Interviewer: How does an antibody grip a patch of strands and a loop where lysine, arginine and aspartate mix with a little valine and leucine? It has to satisfy both charges while covering what nonpolar surface there is. The target is a bacterial DUF5666 domain-containing protein: MKRLQGVITFKDIGRGTWEFLSKDGQRYEIVGGDESLYQDGQQVTIRGNILKDAMSAGNIGPIFEVQSIED

The starting antibody Fv, numbered sequentially along each chain, is: VH: EVQLVESGGGLVQPGGSLRLSCAASGFTVDDWAVHWVRQAPGKGLEWVASILTDADSIYYADSVKGRFTISADTSKNTAYLQMNSLRAEDTAVYYCARIEMNGEGSPWFAYWGQGTLVTVSS VL: DIQMTQSPSSLSASVGDRVTITCRASQSISNNLAWYQQKPGKAPKLLIYSASSLQSGVPSRFSGSRSGTDFTLTISSLQPEDFATYYCQQFYTIPFTFGQGTKVEIK

Predicted structure:
Amino acid sequence: MKRLQGVITFKDIGRGTWEFLSKDGQRYEIVGGDESLYQDGQQVTIRGNILKDAMSAGNIGPIFEVQSIED
Amino acid sequence: EVQLVESGGGLVQPGGSLRLSCAASGFTVDDWAVHWVRQAPGKGLEWVASILTDADSIYYADSVKGRFTISADTSKNTAYLQMNSLRAEDTAVYYCARIEMNGEGSPWFAYWGQGTLVTVSS
Amino acid sequence: DIQMTQSPSSLSASVGDRVTITCRASQSISNNLAWYQQKPGKAPKLLIYSASSLQSGVPSRFSGSRSGTDFTLTISSLQPEDFATYYCQQFYTIPFTFGQGTKVEIK
């Protein structure tokens, strides 16, 4: 399970895509997690897994499946 | 105040090894990635490697893959760049740097160290 | 990898001149571009982030703009302390890449 800190933004690409910019500089599309996560500009710490065989429809980067939000 | 201090540069022969250190203060290296950026004399800037231990994230430029190893020691709040099989084209000032980011998801290198010179010469 | 093509490689201008430096990305990077100033023997200093946002403490004579994959740094009235080399850098994807630099000389 991977821990990422960063900022969530909404990208109006396709059906709408949620992007996460990690403090390591890598961009992810994020999926899963509680609805409270999905706020444009929110800075959060998330835990989850990279879906290595899936690619973002918006070509953002790897997909990160969120399992929990850390306070 | 965020500060980054490089050390460990020097003169080394081709094929040799050298370890650079980046001591951080004002943040912890498990919280923000440390990036290495180099600049050959009279040339432009090249990103080299980055590490963020809490994210288990390590990245390398193709020019150094297999020869350089980046690591961090959180107890000393220090990142390291182990440089092996050094070549003349590795001659550069090596900076360590840290990003900032905004709520629009846009990052930039906000903080830079002073740099440490590595010279690879016969 | 995203290539950043910066022009010109050098220029000379007088104090008070308007100076323009351009940078082209090899693909779309949205607004993920920064501009840095570097003086001899010093680390780069951030001027502009997110293509057009002015960093705190940077004089307002510096500005940045974007048109598609073309990015421009403008110095509206060149000052003697603006003698330096300027770099653009994309932050869209790893590996992060820089333009080759523009040396600005003041006559």

Designer: All structures and outcomes here are computed, not measured, and real binding may differ. I name antibody residues by chain; the rest are the target's. Initially, the heavy chain covers Leu21, Lys23 and Asp24 and reaches Lys2 and Arg3, while the light chain meets Gly25, Gln26 and Arg27. This design is the baseline until a mutant beats it.

Interviewer: Light-chain Ile94 rests against Gln26. Would mutating Ile94 to Thr outcompete the baseline?

Designer: No, it is predicted to lose. No reliable pose emerges, so I can only infer that smaller, polar threonine covers Gln26 less well.

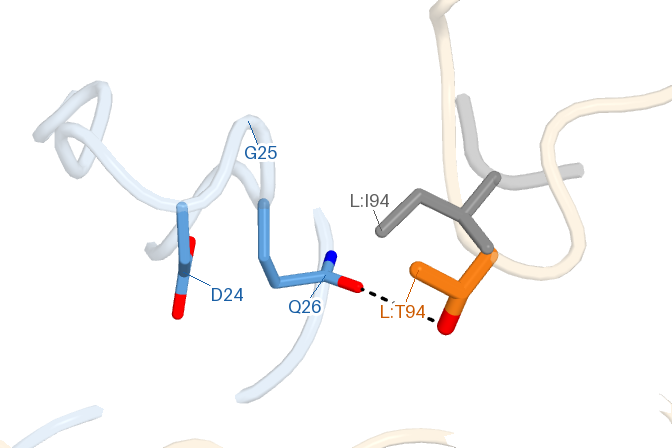
Light-chain Ile94 to Thr, with the old side chain gray, the new one orange, and target Asp24, Gly25 and Gln26 blue. In every panel, a dashed line is a polar contact in that particular model; some don't hold up in repeat predictions, and the text doesn't count them.

Interviewer: Heavy-chain Asn102 grazes Val7. Would Asn102 to Ile make binding worse or better?

Designer: Worse, by prediction. The mutant's placement is uncertain, and that faint original contact doesn't explain the loss.

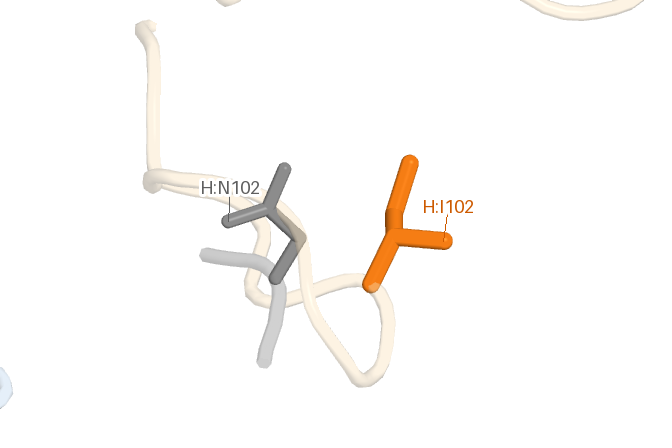
Heavy-chain Asn102 to Ile, overlaid on the baseline pose, with no target residue close enough to draw.

Interviewer: Light-chain Phe96 lies against Gly25. Is Phe96 to Ser worth it?

Designer: Not for binding; no change is expected, so the baseline stays. Serine makes no lasting contact, and heavy-chain hydrogen bonds to Lys2 and Asp24 drop out. Light-chain Ile94 now covers Gly25, which may compensate.

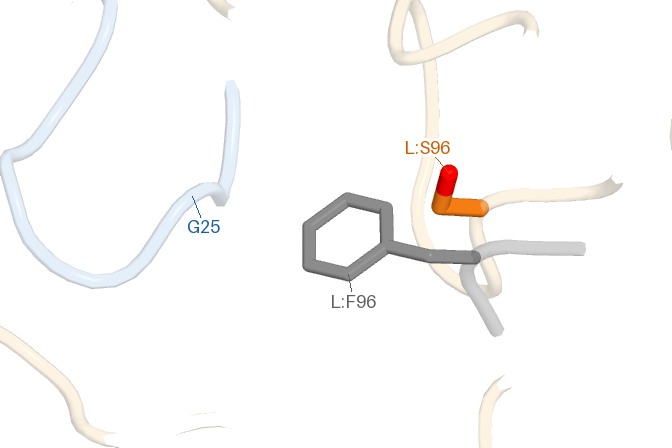
Light-chain Phe96 to Ser beside target Gly25.

Interviewer: Heavy-chain Asp31 hydrogen-bonds to Gln5, and heavy-chain Asp54 forms a salt bridge with Arg3. Is binding gained or reduced with Asp31 to Glu plus Asp54 to Glu?

Designer: A gain is predicted, and both enter the baseline. Yet the first glutamate only brushes Gln5 and Lys23, and the second Arg3, so the contacts don't explain it. Carrying the same charge farther out may help, but neither mutation can be credited alone.

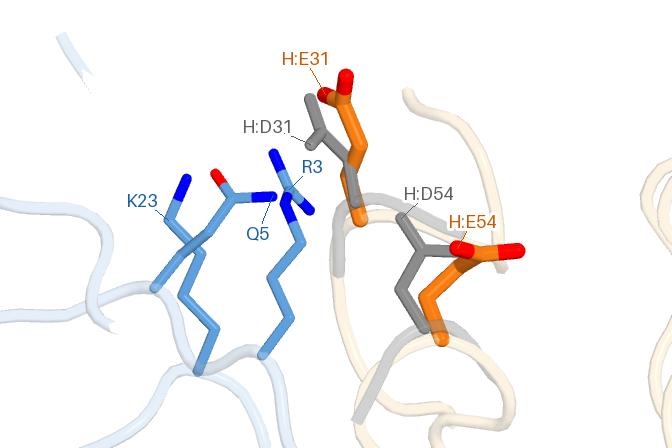
Heavy-chain Asp31 to Glu and Asp54 to Glu, with target Arg3, Gln5 and Lys23.

Interviewer: Heavy-chain Ser106 skims Leu21 and Arg27. Could you say whether Ser106 to His is favorable?

Designer: Yes, it is computed to be favorable, and it carries forward. Histidine touches the same pair just as lightly, while heavy-chain Ile99 gains packing against Lys23. The larger side chain may help indirectly by settling their shared loop.

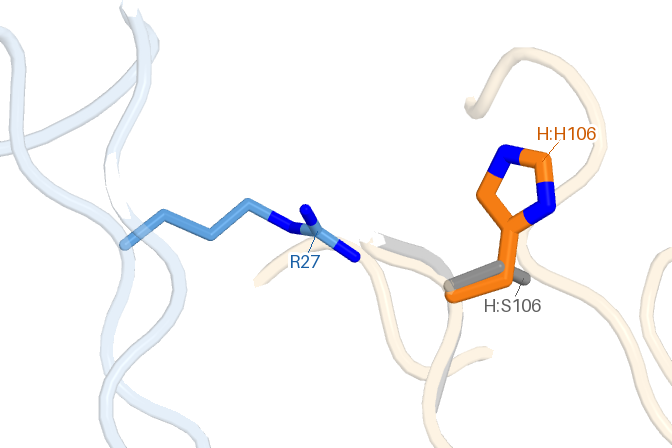
Heavy-chain Ser106 to His beside target Arg27.

Interviewer: Heavy-chain Ala55 makes a backbone hydrogen bond to Lys2. Evaluate Ala55 to Ser: better binder, worse or equivalent?

Designer: A worse binder, as modeled. That bond survives, but heavy-chain Ile99 comes away from Lys23. Perhaps a small nonpolar side chain fits best here, though the link to that loss is unclear.

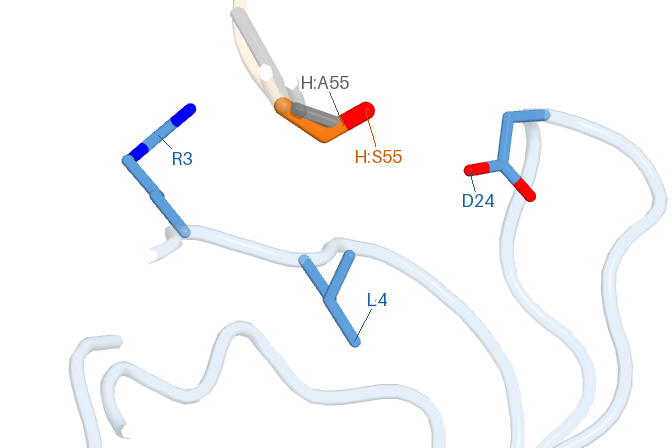
Heavy-chain Ala55 to Ser, with target Arg3, Leu4 and Asp24.

Interviewer: Heavy-chain Glu104 has a backbone hydrogen bond to Lys11, and heavy-chain Pro107 sits on Leu21. Would Glu104 to Asp with Pro107 to Tyr outcompete the baseline?

Designer: Plausibly not; they are predicted to be evenly matched, so neither mutation stays. Aspartate just reaches Thr9 and Lys11. Tyrosine spreads over Leu21 and Lys23 through Gly25, hydrogen-bonding to the Lys23 and Gly25 backbones. Elsewhere, Lys23 switches salt-bridge partners and some heavy-chain packing on Asp24 and Gln26 disappears, so gains and losses may cancel.

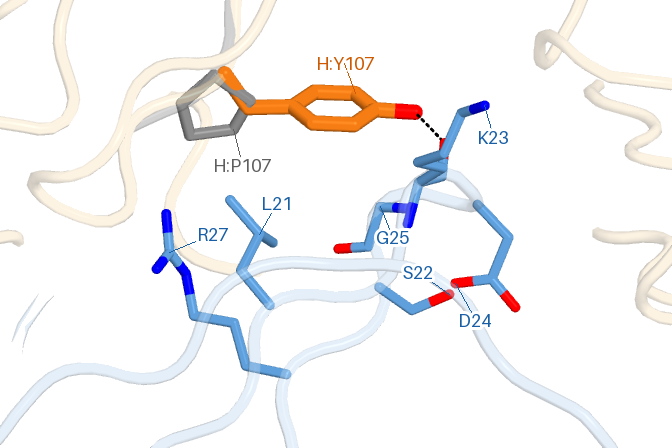
Heavy-chain Pro107 to Tyr, with target Leu21 through Gly25 and Arg27.

Interviewer: Light-chain Phe91 makes a backbone hydrogen bond to Arg27, and light-chain Phe96 covers Gly25. Would Phe91 to Ile with Phe96 to Leu make binding worse or better?

Designer: Far worse in the prediction, with no dependable pose. Since serine is tolerated at light-chain position 96, I suspect the other mutation or the loss of both rings, but the pair doesn't separate these.

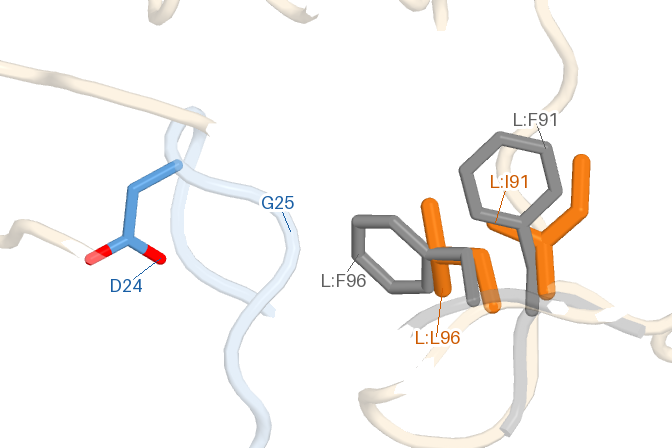
Light-chain Phe91 to Ile and Phe96 to Leu, with target Asp24 and Gly25.

Interviewer: Light-chain Asn32 hydrogen-bonds to Arg27, and light-chain Ile94 leans on Gln26. Is Asn32 to Leu plus Ile94 to Pro worthwhile?

Designer: Probably not; binding is predicted to fall sharply. Leucine lies against Arg27, but its side chain cannot hydrogen-bond, and proline hardly reaches Gln26. Heavy-chain contacts around Lys2, Lys23 and Asp24 also shift or vanish. Either mutation could be responsible.

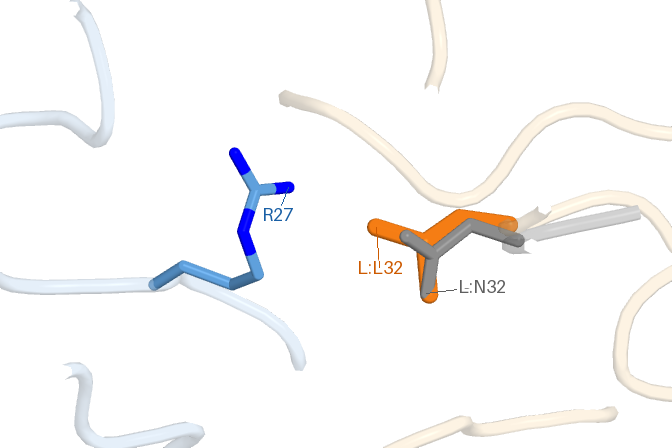
Light-chain Asn32 to Leu beside target Arg27.

Interviewer: Heavy-chain Asp30 has only a glancing contact with Gln5. Is binding gained or reduced with Asp30 to Glu?

Designer: Neither; predicted binding is about the same, and the baseline stands. Glutamate finds no steady partner, suggesting a peripheral position, although some contacts shuffle elsewhere.

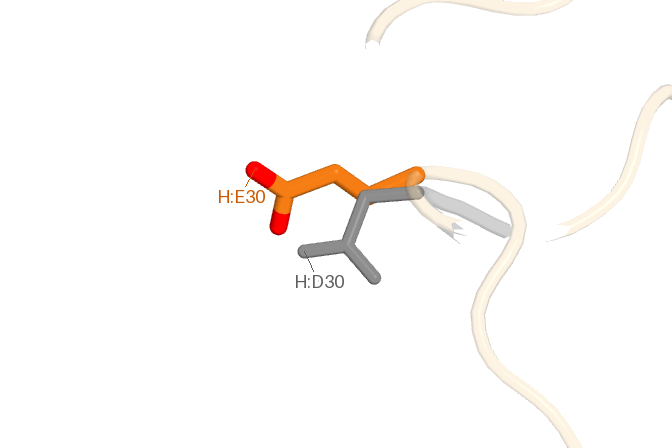
Heavy-chain Asp30 to Glu, with no target residue close enough to draw.

Interviewer: Light-chain Tyr92 lies against Arg27 and makes a backbone hydrogen bond to it. Is Tyr92 to Glu a favorable change?

Designer: Yes, it is predicted to be, and it joins the baseline. The packing goes but the bond remains, and a negative charge plausibly suits the arginine, though no salt bridge appears. Heavy-chain His35 gains a hydrogen bond to the Asp24 backbone, while heavy-chain Tyr59 moves its bond from Asp24 to Gln26.

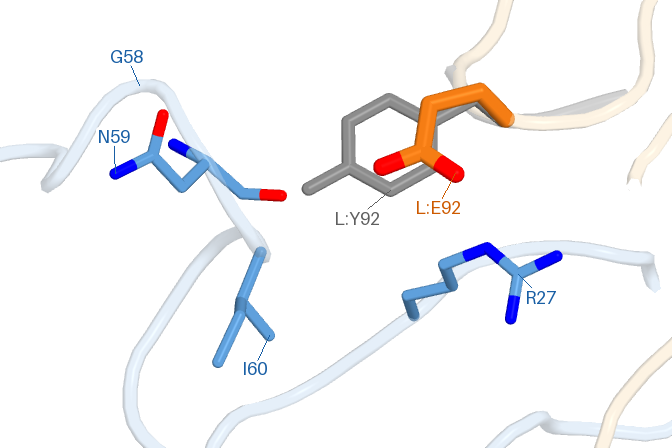
Light-chain Tyr92 to Glu, with target Arg27, Gly58, Asn59 and Ile60.

Interviewer: Heavy-chain Ala55 and light-chain Glu92 make backbone hydrogen bonds to Lys2 and Arg27, respectively. Evaluate Ala55 to Tyr with Glu92 to Asp: better, worse or equivalent?

Designer: A much worse binder is expected. Both bonds persist, but heavy-chain Ala33 and Ile99 lose their backbone bond and packing with Lys23, and heavy-chain His35 loses its bond to Asp24. Tyrosine's bulk or aspartate's shorter reach might shift the antibody on that loop.

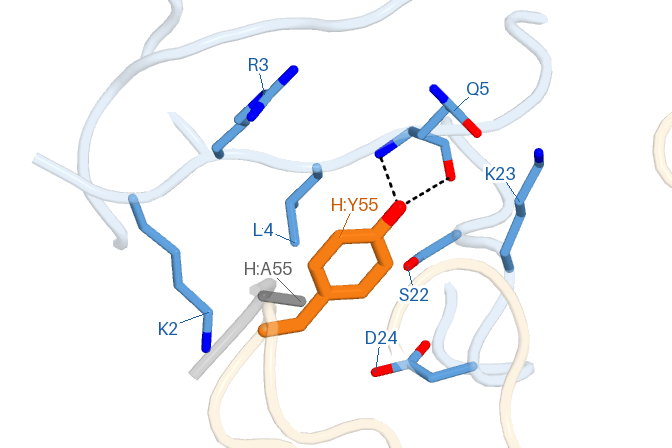
Heavy-chain Ala55 to Tyr, with target Lys2 through Gln5 and Ser22 through Asp24.

Interviewer: Heavy-chain Pro107 rests on Leu21. Would the Pro107 to Leu mutant outcompete the baseline?

Designer: No, it is expected to lose. Leucine still meets Leu21, but heavy-chain hydrogen bonds to Lys23, Asp24 and Gln26 disappear. Proline may hold a useful loop shape, and leucine lacks the hydrogen bonding that perhaps lets tyrosine compensate in the earlier pair.

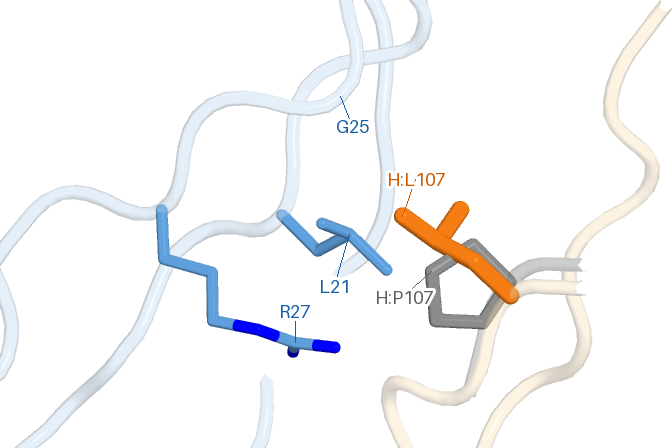
Heavy-chain Pro107 to Leu, with target Leu21, Gly25 and Arg27.

Interviewer: Light-chain Ile94 still presses against Gln26. Would Ile94 to Val make binding worse or better?

Designer: Worse, as computed. Valine only grazes Gln26, and the heavy chain loses some contact with Lys23 and Asp24. Together with the threonine and proline mutants, this suggests that isoleucine's full length matters.

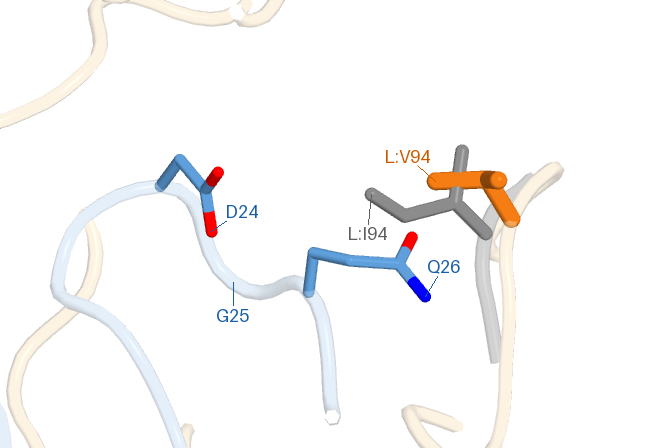
Light-chain Ile94 to Val, with target Asp24, Gly25 and Gln26.

Interviewer: Heavy-chain Asp30 just brushes Gln5. Is Asp30 to Ser worth making?

Designer: Not for binding; no change is expected, and it isn't kept. Serine has no stable contact, though heavy-chain Glu31 and Glu54 pick up Gln5. The charge here seems dispensable.

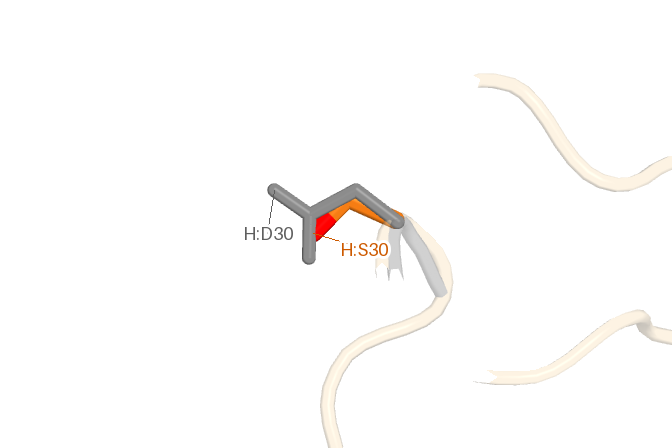
Heavy-chain Asp30 to Ser, with no target residue near enough to show.

Interviewer: Heavy-chain Gly105 makes a backbone hydrogen bond to Arg27, and heavy-chain Pro107 covers Leu21. Is binding gained or reduced with Gly105 to Phe plus Pro107 to Tyr?

Designer: Greatly reduced, the prediction says, and no trustworthy pose remains. The tyrosine is tolerated in another pairing, so suspicion falls on replacing glycine, whose small size and backbone freedom may be needed. That mutation isn't isolated, however.

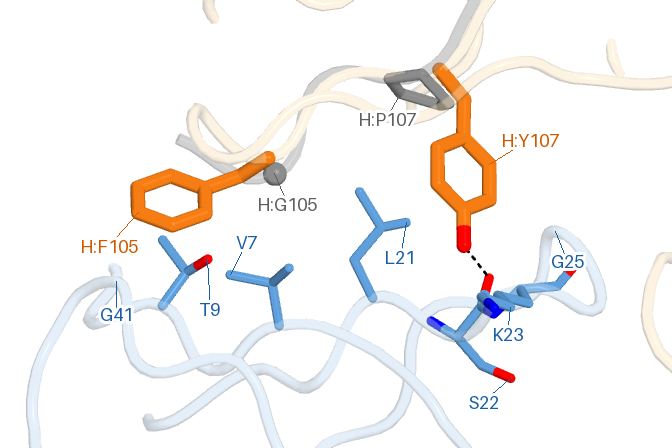
Heavy-chain Gly105 to Phe and Pro107 to Tyr, with target residues including Val7, Thr9, Leu21 and Lys23.

Interviewer: On this baseline, heavy-chain Asp30 still skims Gln5. Is Asp30 to Glu favorable here?

Designer: It is predicted to be neutral, so aspartate stays. Glutamate again holds nothing steadily. Heavy-chain Glu31 and Glu54 gain contacts while heavy-chain His35 loses its Asp24 bond, possibly an even trade.

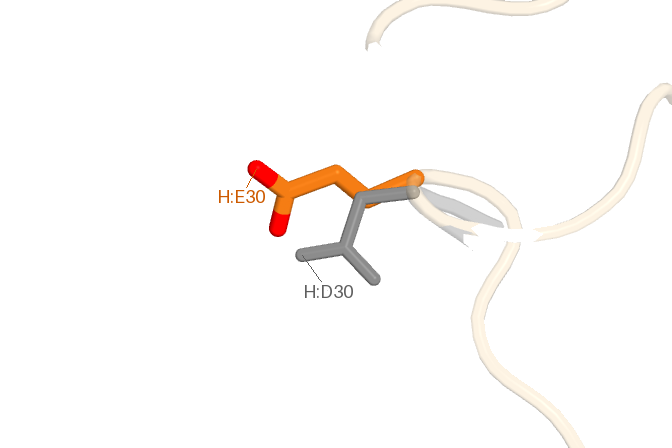
Heavy-chain Asp30 to Glu, with no target residue near enough to show.

Interviewer: Which design comes out best overall?

Designer: The one carrying heavy-chain Asp31 to Glu, Asp54 to Glu and Ser106 to His, plus light-chain Tyr92 to Glu. It is predicted to bind far better than the start, with a confidently modeled interface: VH: EVQLVESGGGLVQPGGSLRLSCAASGFTVDEWAVHWVRQAPGKGLEWVASILTEADSIYYADSVKGRFTISADTSKNTAYLQMNSLRAEDTAVYYCARIEMNGEGHPWFAYWGQGTLVTVSS VL: DIQMTQSPSSLSASVGDRVTITCRASQSISNNLAWYQQKPGKAPKLLIYSASSLQSGVPSRFSGSRSGTDFTLTISSLQPEDFATYYCQQFETIPFTFGQGTKVEIK

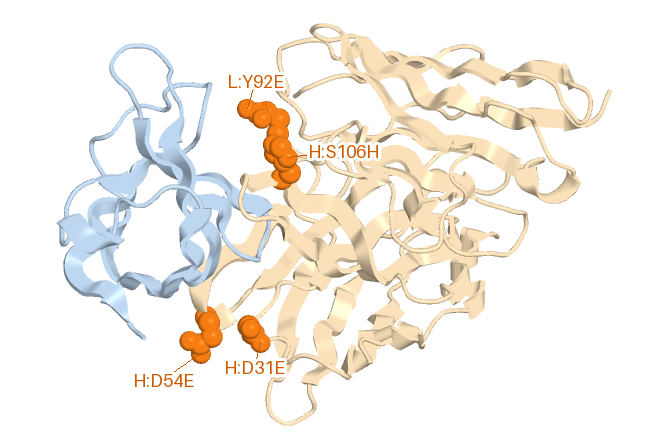
The whole final complex, with the target pale blue, the antibody pale orange and the mutated side chains as orange spheres.

Interviewer: What does this target want from a binder?

Designer: The predictions favor glutamates near its basic residues. In the best design, heavy-chain Glu31 and Glu54 form salt bridges with Lys23 and Arg3, respectively. Arg27 takes backbone hydrogen bonds from light-chain Phe91 and Glu92 and heavy-chain Gly105, plus a bond from light-chain Asn32.

They also favor nonpolar cover for Lys23 from heavy-chain Trp32, Leu52, Ile99 and Met101, with heavy-chain Ala33 and His35 bonding to the target loop's backbone. Gln26 suits a full-length isoleucine at light-chain 94, while histidine and proline suit heavy-chain 106 and 107 beside Leu21.

They disfavor shortening light-chain Ile94, enlarging heavy-chain Ala55, and placing isoleucine at heavy-chain 102 or leucine at 107. Paired mutations also suggest caution at heavy-chain Gly105 and light-chain Asn32 and Phe91. Heavy-chain position 30 looks tolerant, but the substitutions tried there bring no predicted gain.